Designing a minibinder against the glutamine-binding protein GlnH

The target was GlnH from Burkholderiales, the substrate-binding protein of a glutamine ABC transporter. The site spanned helices, loops and a short stretch of strand, mixing aromatic and small side chains with charged ones.

Target sequence: MKLQMKLGSALLGFSVLMAVPATAAYAQDKKVLIVATDTAFVPFEFKQNGKYTGFDIELWEALAKKMGVQYKLQPMDFNGIIPGLQTKNIDAALAGITIKEERQKVVDFSDPYYESGISILTTTKNAATIKTVKDLADKDVAVKTGTVGVDFLKKEQPLAKLKLFPNIDNAFLDLATGRVAAVVHDTPNVQYYAATAGKGRVVVTGALKSGDFYGVAFPKGSPLVAKVNTALADLKKSGEYGKIYQKWFGTKPQ

Starting binder, 65 residues with two helices: SFSAFSPRPYSDYMEYQLEILQERIRELEEERRRGGNEDVDEQLRELREMLRELLQEMREYRRRR

Modelled complex:
């Protein structure tokens, strides 16, 4: 009795007092997580019938259920997400956020959950002449503020005349009406637009970069990183990640 | 290739894009009322044409389902 209670109490008692303040402090510090998403990034997050949906939305729902946490979605312009994590106004973010070294200096990332890249979207009329980053010299090129597409073009084609958009869908409309020569953005997003609403007007002509990865982003030092990584691994092992992926992309994950 | 990237649910994406297009048209209509210009008028004509094309594509897709 006393040894069994002391062993149980010592594990839960003092490690629980030392770990319970950490575990209980985590639970008491944040009972409802604020989870940021982009406002418009098809098919990862977008508003339909007054409700946000998409691959990022369903993935987070599955992760949150696995971790036993409650949350509130906070859709916002992409360029505010990293600053919101740095100020700790946001507890986690899924917005097709490319893991990159510069971002890792100021936020933490989960293990990768999606492989992506950067591509050129242009008009069908210009498809024969706009195929590579060199072809963008002196062209008006639409990009979403704060994205890897901006950083890539500033480095690889500084002669491109960037037109910055907080919402990528307005960049697509400017392209389709000839107000810009190209859009440079994440490959899955431009491919979906070209296959759907942009069909017959715009086409993806060049892959500029591949092998980028998306991660869930967190404030530096967040205890959620390890929990999300465990939950993500469990979802992959159980096949639930594959089912969510198949629903939104029509294929099995890589 | 499109076969490796099959949009599902296709109709949901088209409805989303329809809403984006309609919102842009409403914004330009408001700008026109505040003293728009020839470029605003041209953009409205082009976007309204895109709206007609998108609605036609959605009707054709629904008929094939």
């Amino acid at each position: 009795m006393k040894l069994q209670m002391k062993l149980g109490s010592a594990l839960l008692g003092f490690s629980v007092l030392m770990a319970v303040p950490a575990t209980a402090a985590y639970a008491q510090d944040k009972k409802v997580l604020i989870v940021a998403t982009d406002t418009a990034f098809v098919p990862f997050e977008f508003k339909q019938n007054g409700k946000y949906t998409g691959f990022d939305i369903e993935l987070w729902e599955a992760l949150a259920k696995k971790m036993g946490v409650q949350y509130k979605l906070q859709p916002m312009d992409f360029n505010g997400i990293i600053p919101g994590l740095q100020t700790k106004n946001i507890d986690a973010a899924l917005a097709g956020i490319t893991i990159k070294e510069e971002r890792q200096k100021v936020v933490d990332f989960s293990d990768p959950y999606y492989e992506s890249g950067i591509s050129i979207l242009t008009t069908t009329k210009n498809a024969a002449t706009i195929k590579t980053v060199k072809d963008l010299a002196d062209k008006d090129v639409a990009v979403k503020t704060g994205t890897v597409g901006v950083d890539f073009l500033k480095k690889e084609q500084p002669l491109a005349k960037l037109k910055l958009f907080p919402n990528i869908d307005n960049a697509f409309l400017d392209l389709a009406t000839g107000r810009v020569a190209a859009v440079v953005h994440d490959t899955p997003n431009v491919q979906y637009y070209a296959a759907t609403a942009g069909k017959g007007r715009v086409v993806v002509t060049g892959a500029l970069k591949s092998g980028d990865f998306y991660g869930v982003a967190f404030p530096k030092g967040s205890p959620l990183v390890a929990k999300v990584n465990t939950a993500l691994a469990d979802l992959k092992k159980s096949g639930e990640y594959g089912k969510i992926y198949q629903k939104w992309f029509g294929t099995k994950p890589q | 290739s499109f076969s490796a990237f099959s949009p599902r649910p296709y109709s949901d994406y088209m409805e989303y894009q329809l809403e984006i297009l309609q919102e842009r048209i409403r914004e330009l209509e408001e700008e026109r009322r505040r003293g728009g210009n020839e470029d605003v008028d041209e953009q409205l004509r082009e976007l309204r044409e895109m709206l007609r094309e998108l609605l036609q594509e959605m009707r054709e897709y629904r008929r094939r389902r």

All structures and outcomes here were computed, and none was measured. Swaps always refer to binder residues.

The first candidate, L47→A with E49→I, was predicted to associate less readily than the starting design. In helix 2, L47 had rested against target T177, a contact the shorter alanine lost, while position 49 only grazed target R201 either way. The pose shifted and binder D39 lost its salt bridge to target R179, suggesting that the leucine had helped seat the helix.

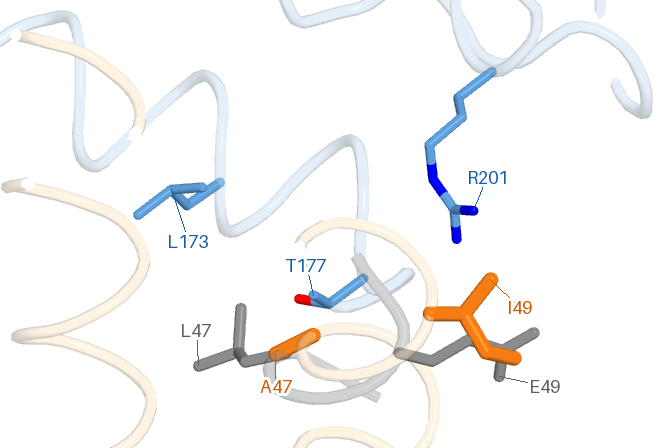
L47→A and E49→I near target L173, T177 and R201, with old side chains gray, new ones orange and target residues blue. These views use one predicted model apiece and draw its polar contacts as dashes; the discussion ignores those that don't recur across predictions.

According to the model, F5→W with M50→D likely diminished binding greatly. Loop residue F5 had lain against target Q191 and Y192, and M50 in helix 2 against target A176 and R201. The variant could not be placed reliably, so crowding by tryptophan or a poorly accommodated charge remained guesses.

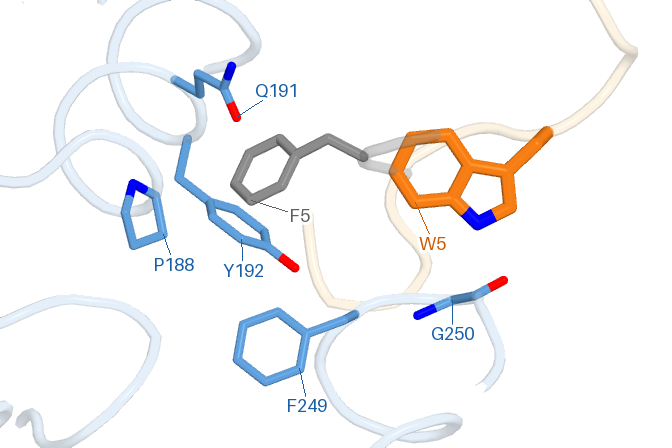
F5→W laid onto the earlier pose, near target Q191, Y192 and F249.

The Q43→D and E53→T candidate was compared with the best design so far, and its predicted binding was judged about equivalent. Along helix 2, D43 turned a packing contact with target R179 into a salt bridge and touched target T177, while T53 gave up the bridge to target R201. Gain and loss may have cancelled.

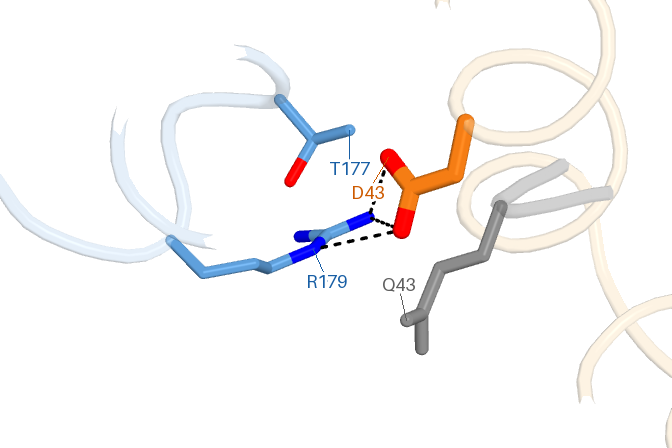
Q43→D beside target T177 and R179.

Applied to this binder, Y13→K with E42→L was predicted to be detrimental. In helix 1, Y13 had nestled among target V42, P43, F46, Y192 and W248; lysine kept only F46 and Y192. Position 42 stayed marginal, so the likelier cause was trading a broad ring for a charged chain in a hydrophobic patch.

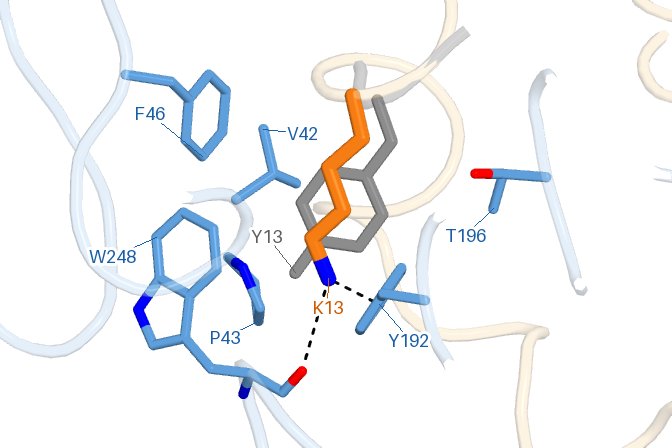
Y13→K among target V42, P43, F46, Y192 and W248.

For P9→E with D12→E, computed affinity held about steady. Early in helix 1, position 9 moved from target W248 to K247, and position 12 lost its hydrogen bond to target Q48. Neither original contact appeared essential.

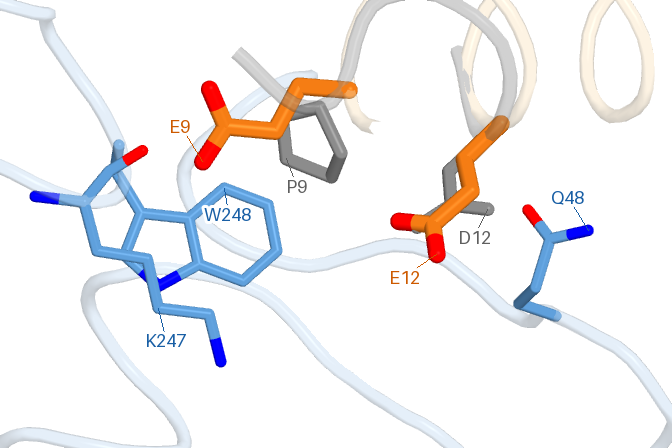
P9→E and D12→E near target Q48, K247 and W248.

As a result of D39→W and E49→A, modelled affinity decreased. Tryptophan lay against target G178 and R179 but could not keep the aspartate's salt bridge, while position 49 remained peripheral. The pose shifted, bringing binder R24 near target R179, where like charges may have added a penalty.

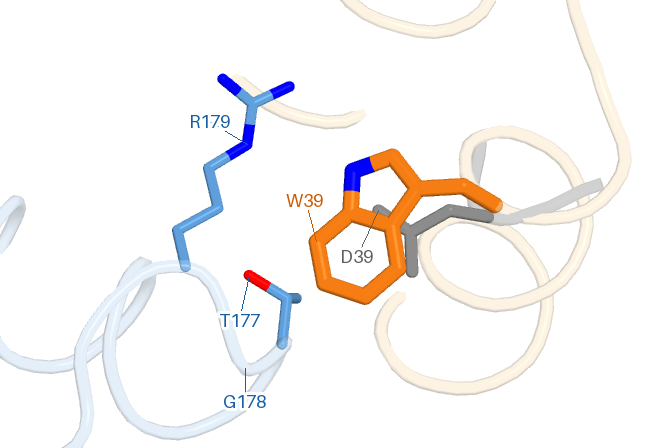
D39→W near target T177, G178 and R179, with the old binder laid onto the new pose.

The candidate carrying E53→D and L54→E was expected to associate about as readily as the best design so far, still the original. The shorter acid kept the salt bridge to target R201, and E54 met target A197 as leucine had, which may explain the tolerance in this part of helix 2.

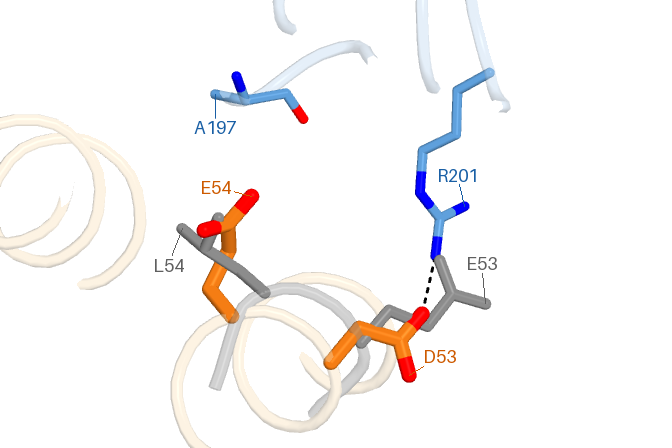
E53→D and L54→E beside target A197 and R201.

The model indicated that A4→N with Q17→Y likely enhanced binding. In helix 1, tyrosine gave up the glutamine's hydrogen bond to target D169, kept target Y193 and A197, and reached target V42. Loop residue N4 made no lasting contact, so fuller hydrophobic packing by the ring seemed the likelier reason. Both swaps were carried forward.

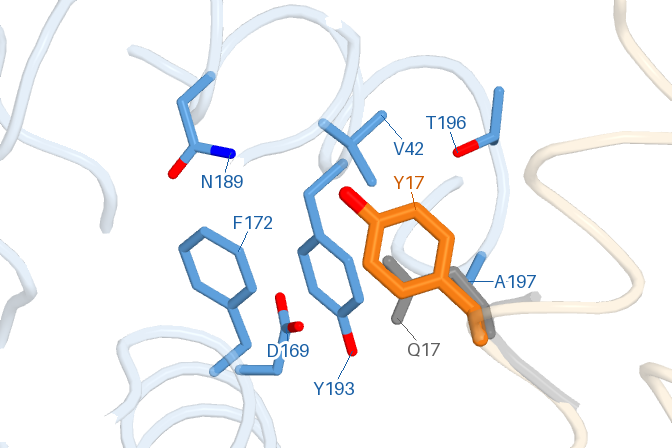
Q17→Y among target V42, D169, Y193 and A197.

Set against the best design so far, Y16→L with M50→E was judged far worse in predicted binding. Y16 in helix 1 had touched target V42 and F46 and hydrogen-bonded to target D169. No dependable pose emerged to explain the drop. An acid at position 50 had again accompanied a large loss, though again with another swap.

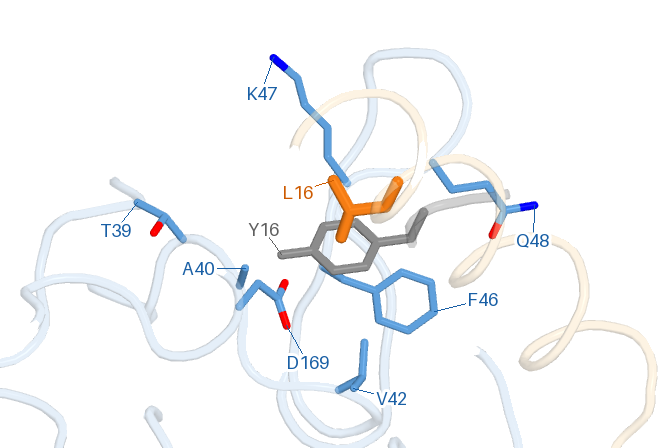
Y16→L near target V42, F46 and D169.

Together, P9→A and L54→R were predicted to benefit binding. Leucine had simply touched target A197, whereas arginine lay along target A197 and K199 and hydrogen-bonded to their backbones, despite the like charge of target R201 nearby. A9 lost the proline's contact with target W248, and binder F2 gained one with target Y192. Either swap could have contributed, and both were kept.

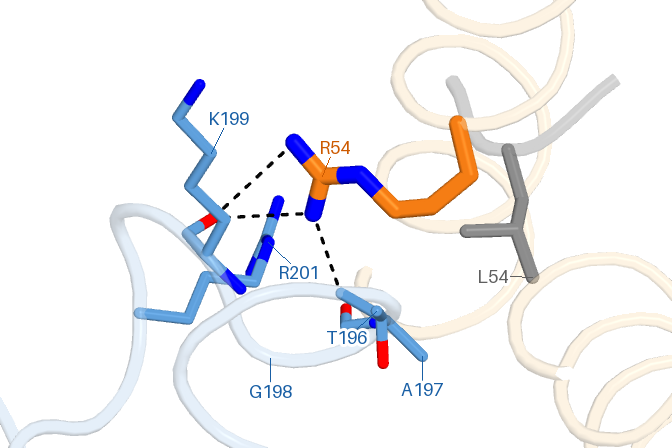
L54→R beside target A197, K199 and R201.

For the R8→E and Y16→H candidate, predicted affinity was essentially unchanged. Histidine preserved the contacts with target V42 and F46 and the hydrogen bond to target D169, adding another to the backbone of target K47. E8 only brushed target K247. A smaller polar ring apparently could stand in for tyrosine.

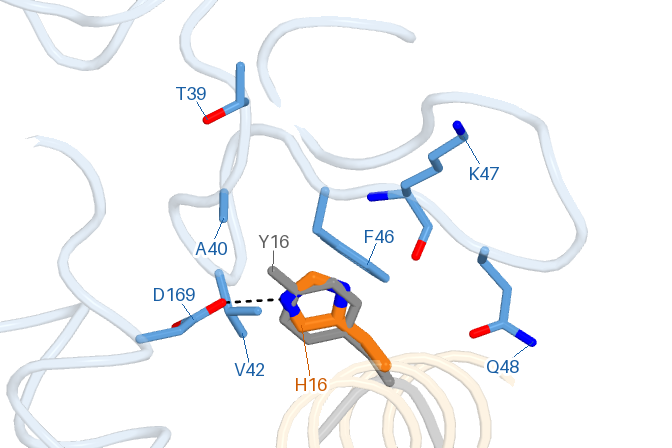
Y16→H near target V42, F46, K47, Q48 and D169.

With Y16→H and Q22→E, modelled affinity roughly held. Position 22 in helix 1 had no stable target contact before or after, and histidine made the same contacts as in the previous candidate, supporting that reading. Neither histidine candidate was carried forward.

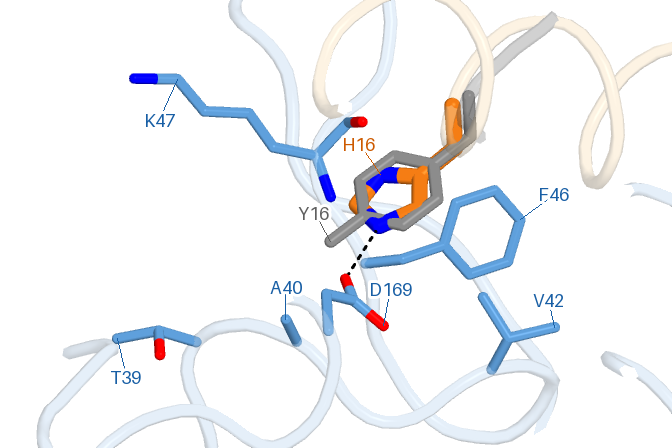
Y16→H among target V42, F46, K47 and D169.

The F2→H and Y17→M candidate was predicted to associate less readily than the best design so far. H2 lost the loop's packing against target Q191 and Y192. Methionine kept target Y193 and A197 but touched D169 instead of V42, and binder Y13 slipped off target P43 and F46. Either replacement may have loosened the aromatic cluster.

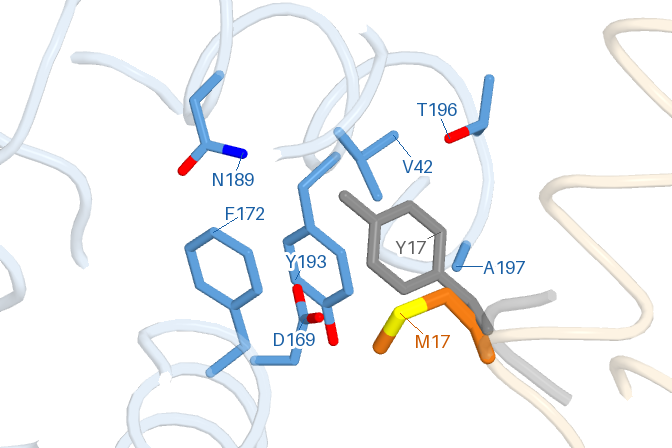
Y17→M among target V42, D169, Y193 and A197.

By the model's account, N4→V with Y16→V likely weakened binding. Position 4 skimmed target F249 and G250 either way. V16 touched target F46 and Q48 but lost V42 and the hydrogen bond to D169, suggesting that a short nonpolar side chain could not do the work of a polar ring.

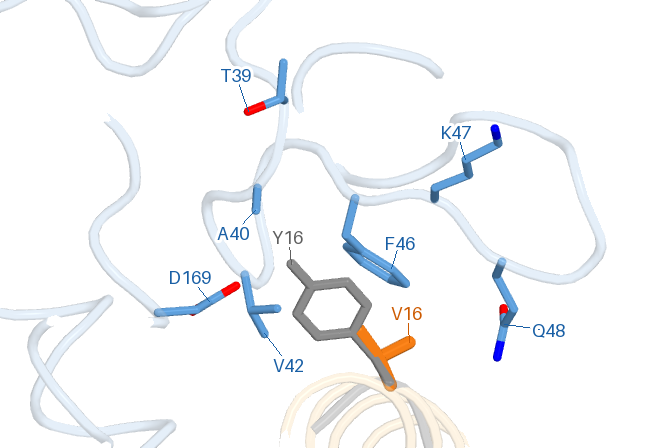
Y16→V near target V42, F46, Q48 and D169.

When D12→A with R54→L was weighed against the best design so far, its computed binding was judged about equal. A12 retained target F46 and a hydrogen bond to target Q48 made through its own backbone. Leucine lost the arginine's hydrogen bonds but still met target A197. The contacts did not explain why this cost so little, which cautioned against crediting the earlier gain to arginine alone.

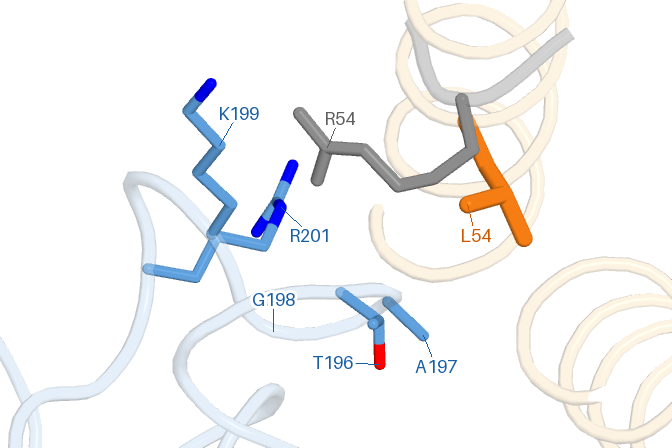
R54→L beside target A197, K199 and R201.

The best design overall carried A4→N, P9→A, Q17→Y and L54→R. It was predicted to bind far better than the start, with a confidently modelled interface.

Final binder: SFSNFSPRAYSDYMEYYLEILQERIRELEEERRRGGNEDVDEQLRELREMLRERLQEMREYRRRR

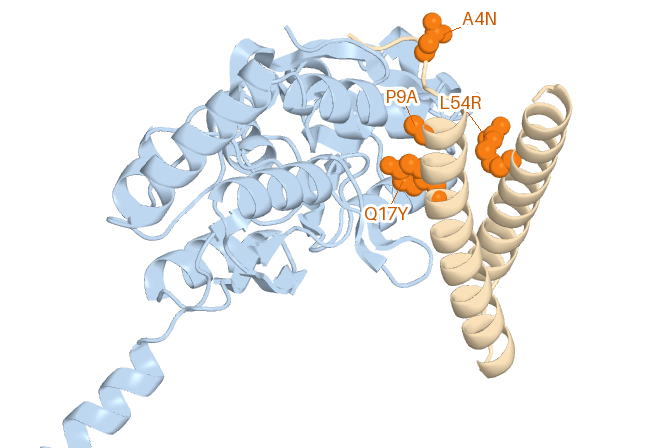
The final complex, with the target pale blue, the binder pale orange and side chains that differ from the start as orange spheres.

The predictions favored an aromatic face on binder helix 1: Y13 in the patch formed by target V42, P43, F46, Y192 and W248, and Y17 spanning target V42, Y193 and A197. Position 16 suited a ring able to hydrogen-bond to target D169, either tyrosine or histidine. Binder F2 and F5 extended this face over target Y192, while R24, never varied, paired with target D174.

On helix 2, they favored hydrophobic L47 and M50 against target T177 and A176, and an acid at 39 facing target R179. Binder positions 9, 12, 43, 53 and 54 were more forgiving. The changes to avoid, each seen only alongside another swap, were an acid at 50 above all, then lysine at 13, aliphatic residues at 16, methionine at 17, histidine at 2, alanine at 47, and tryptophan at 5 or 39.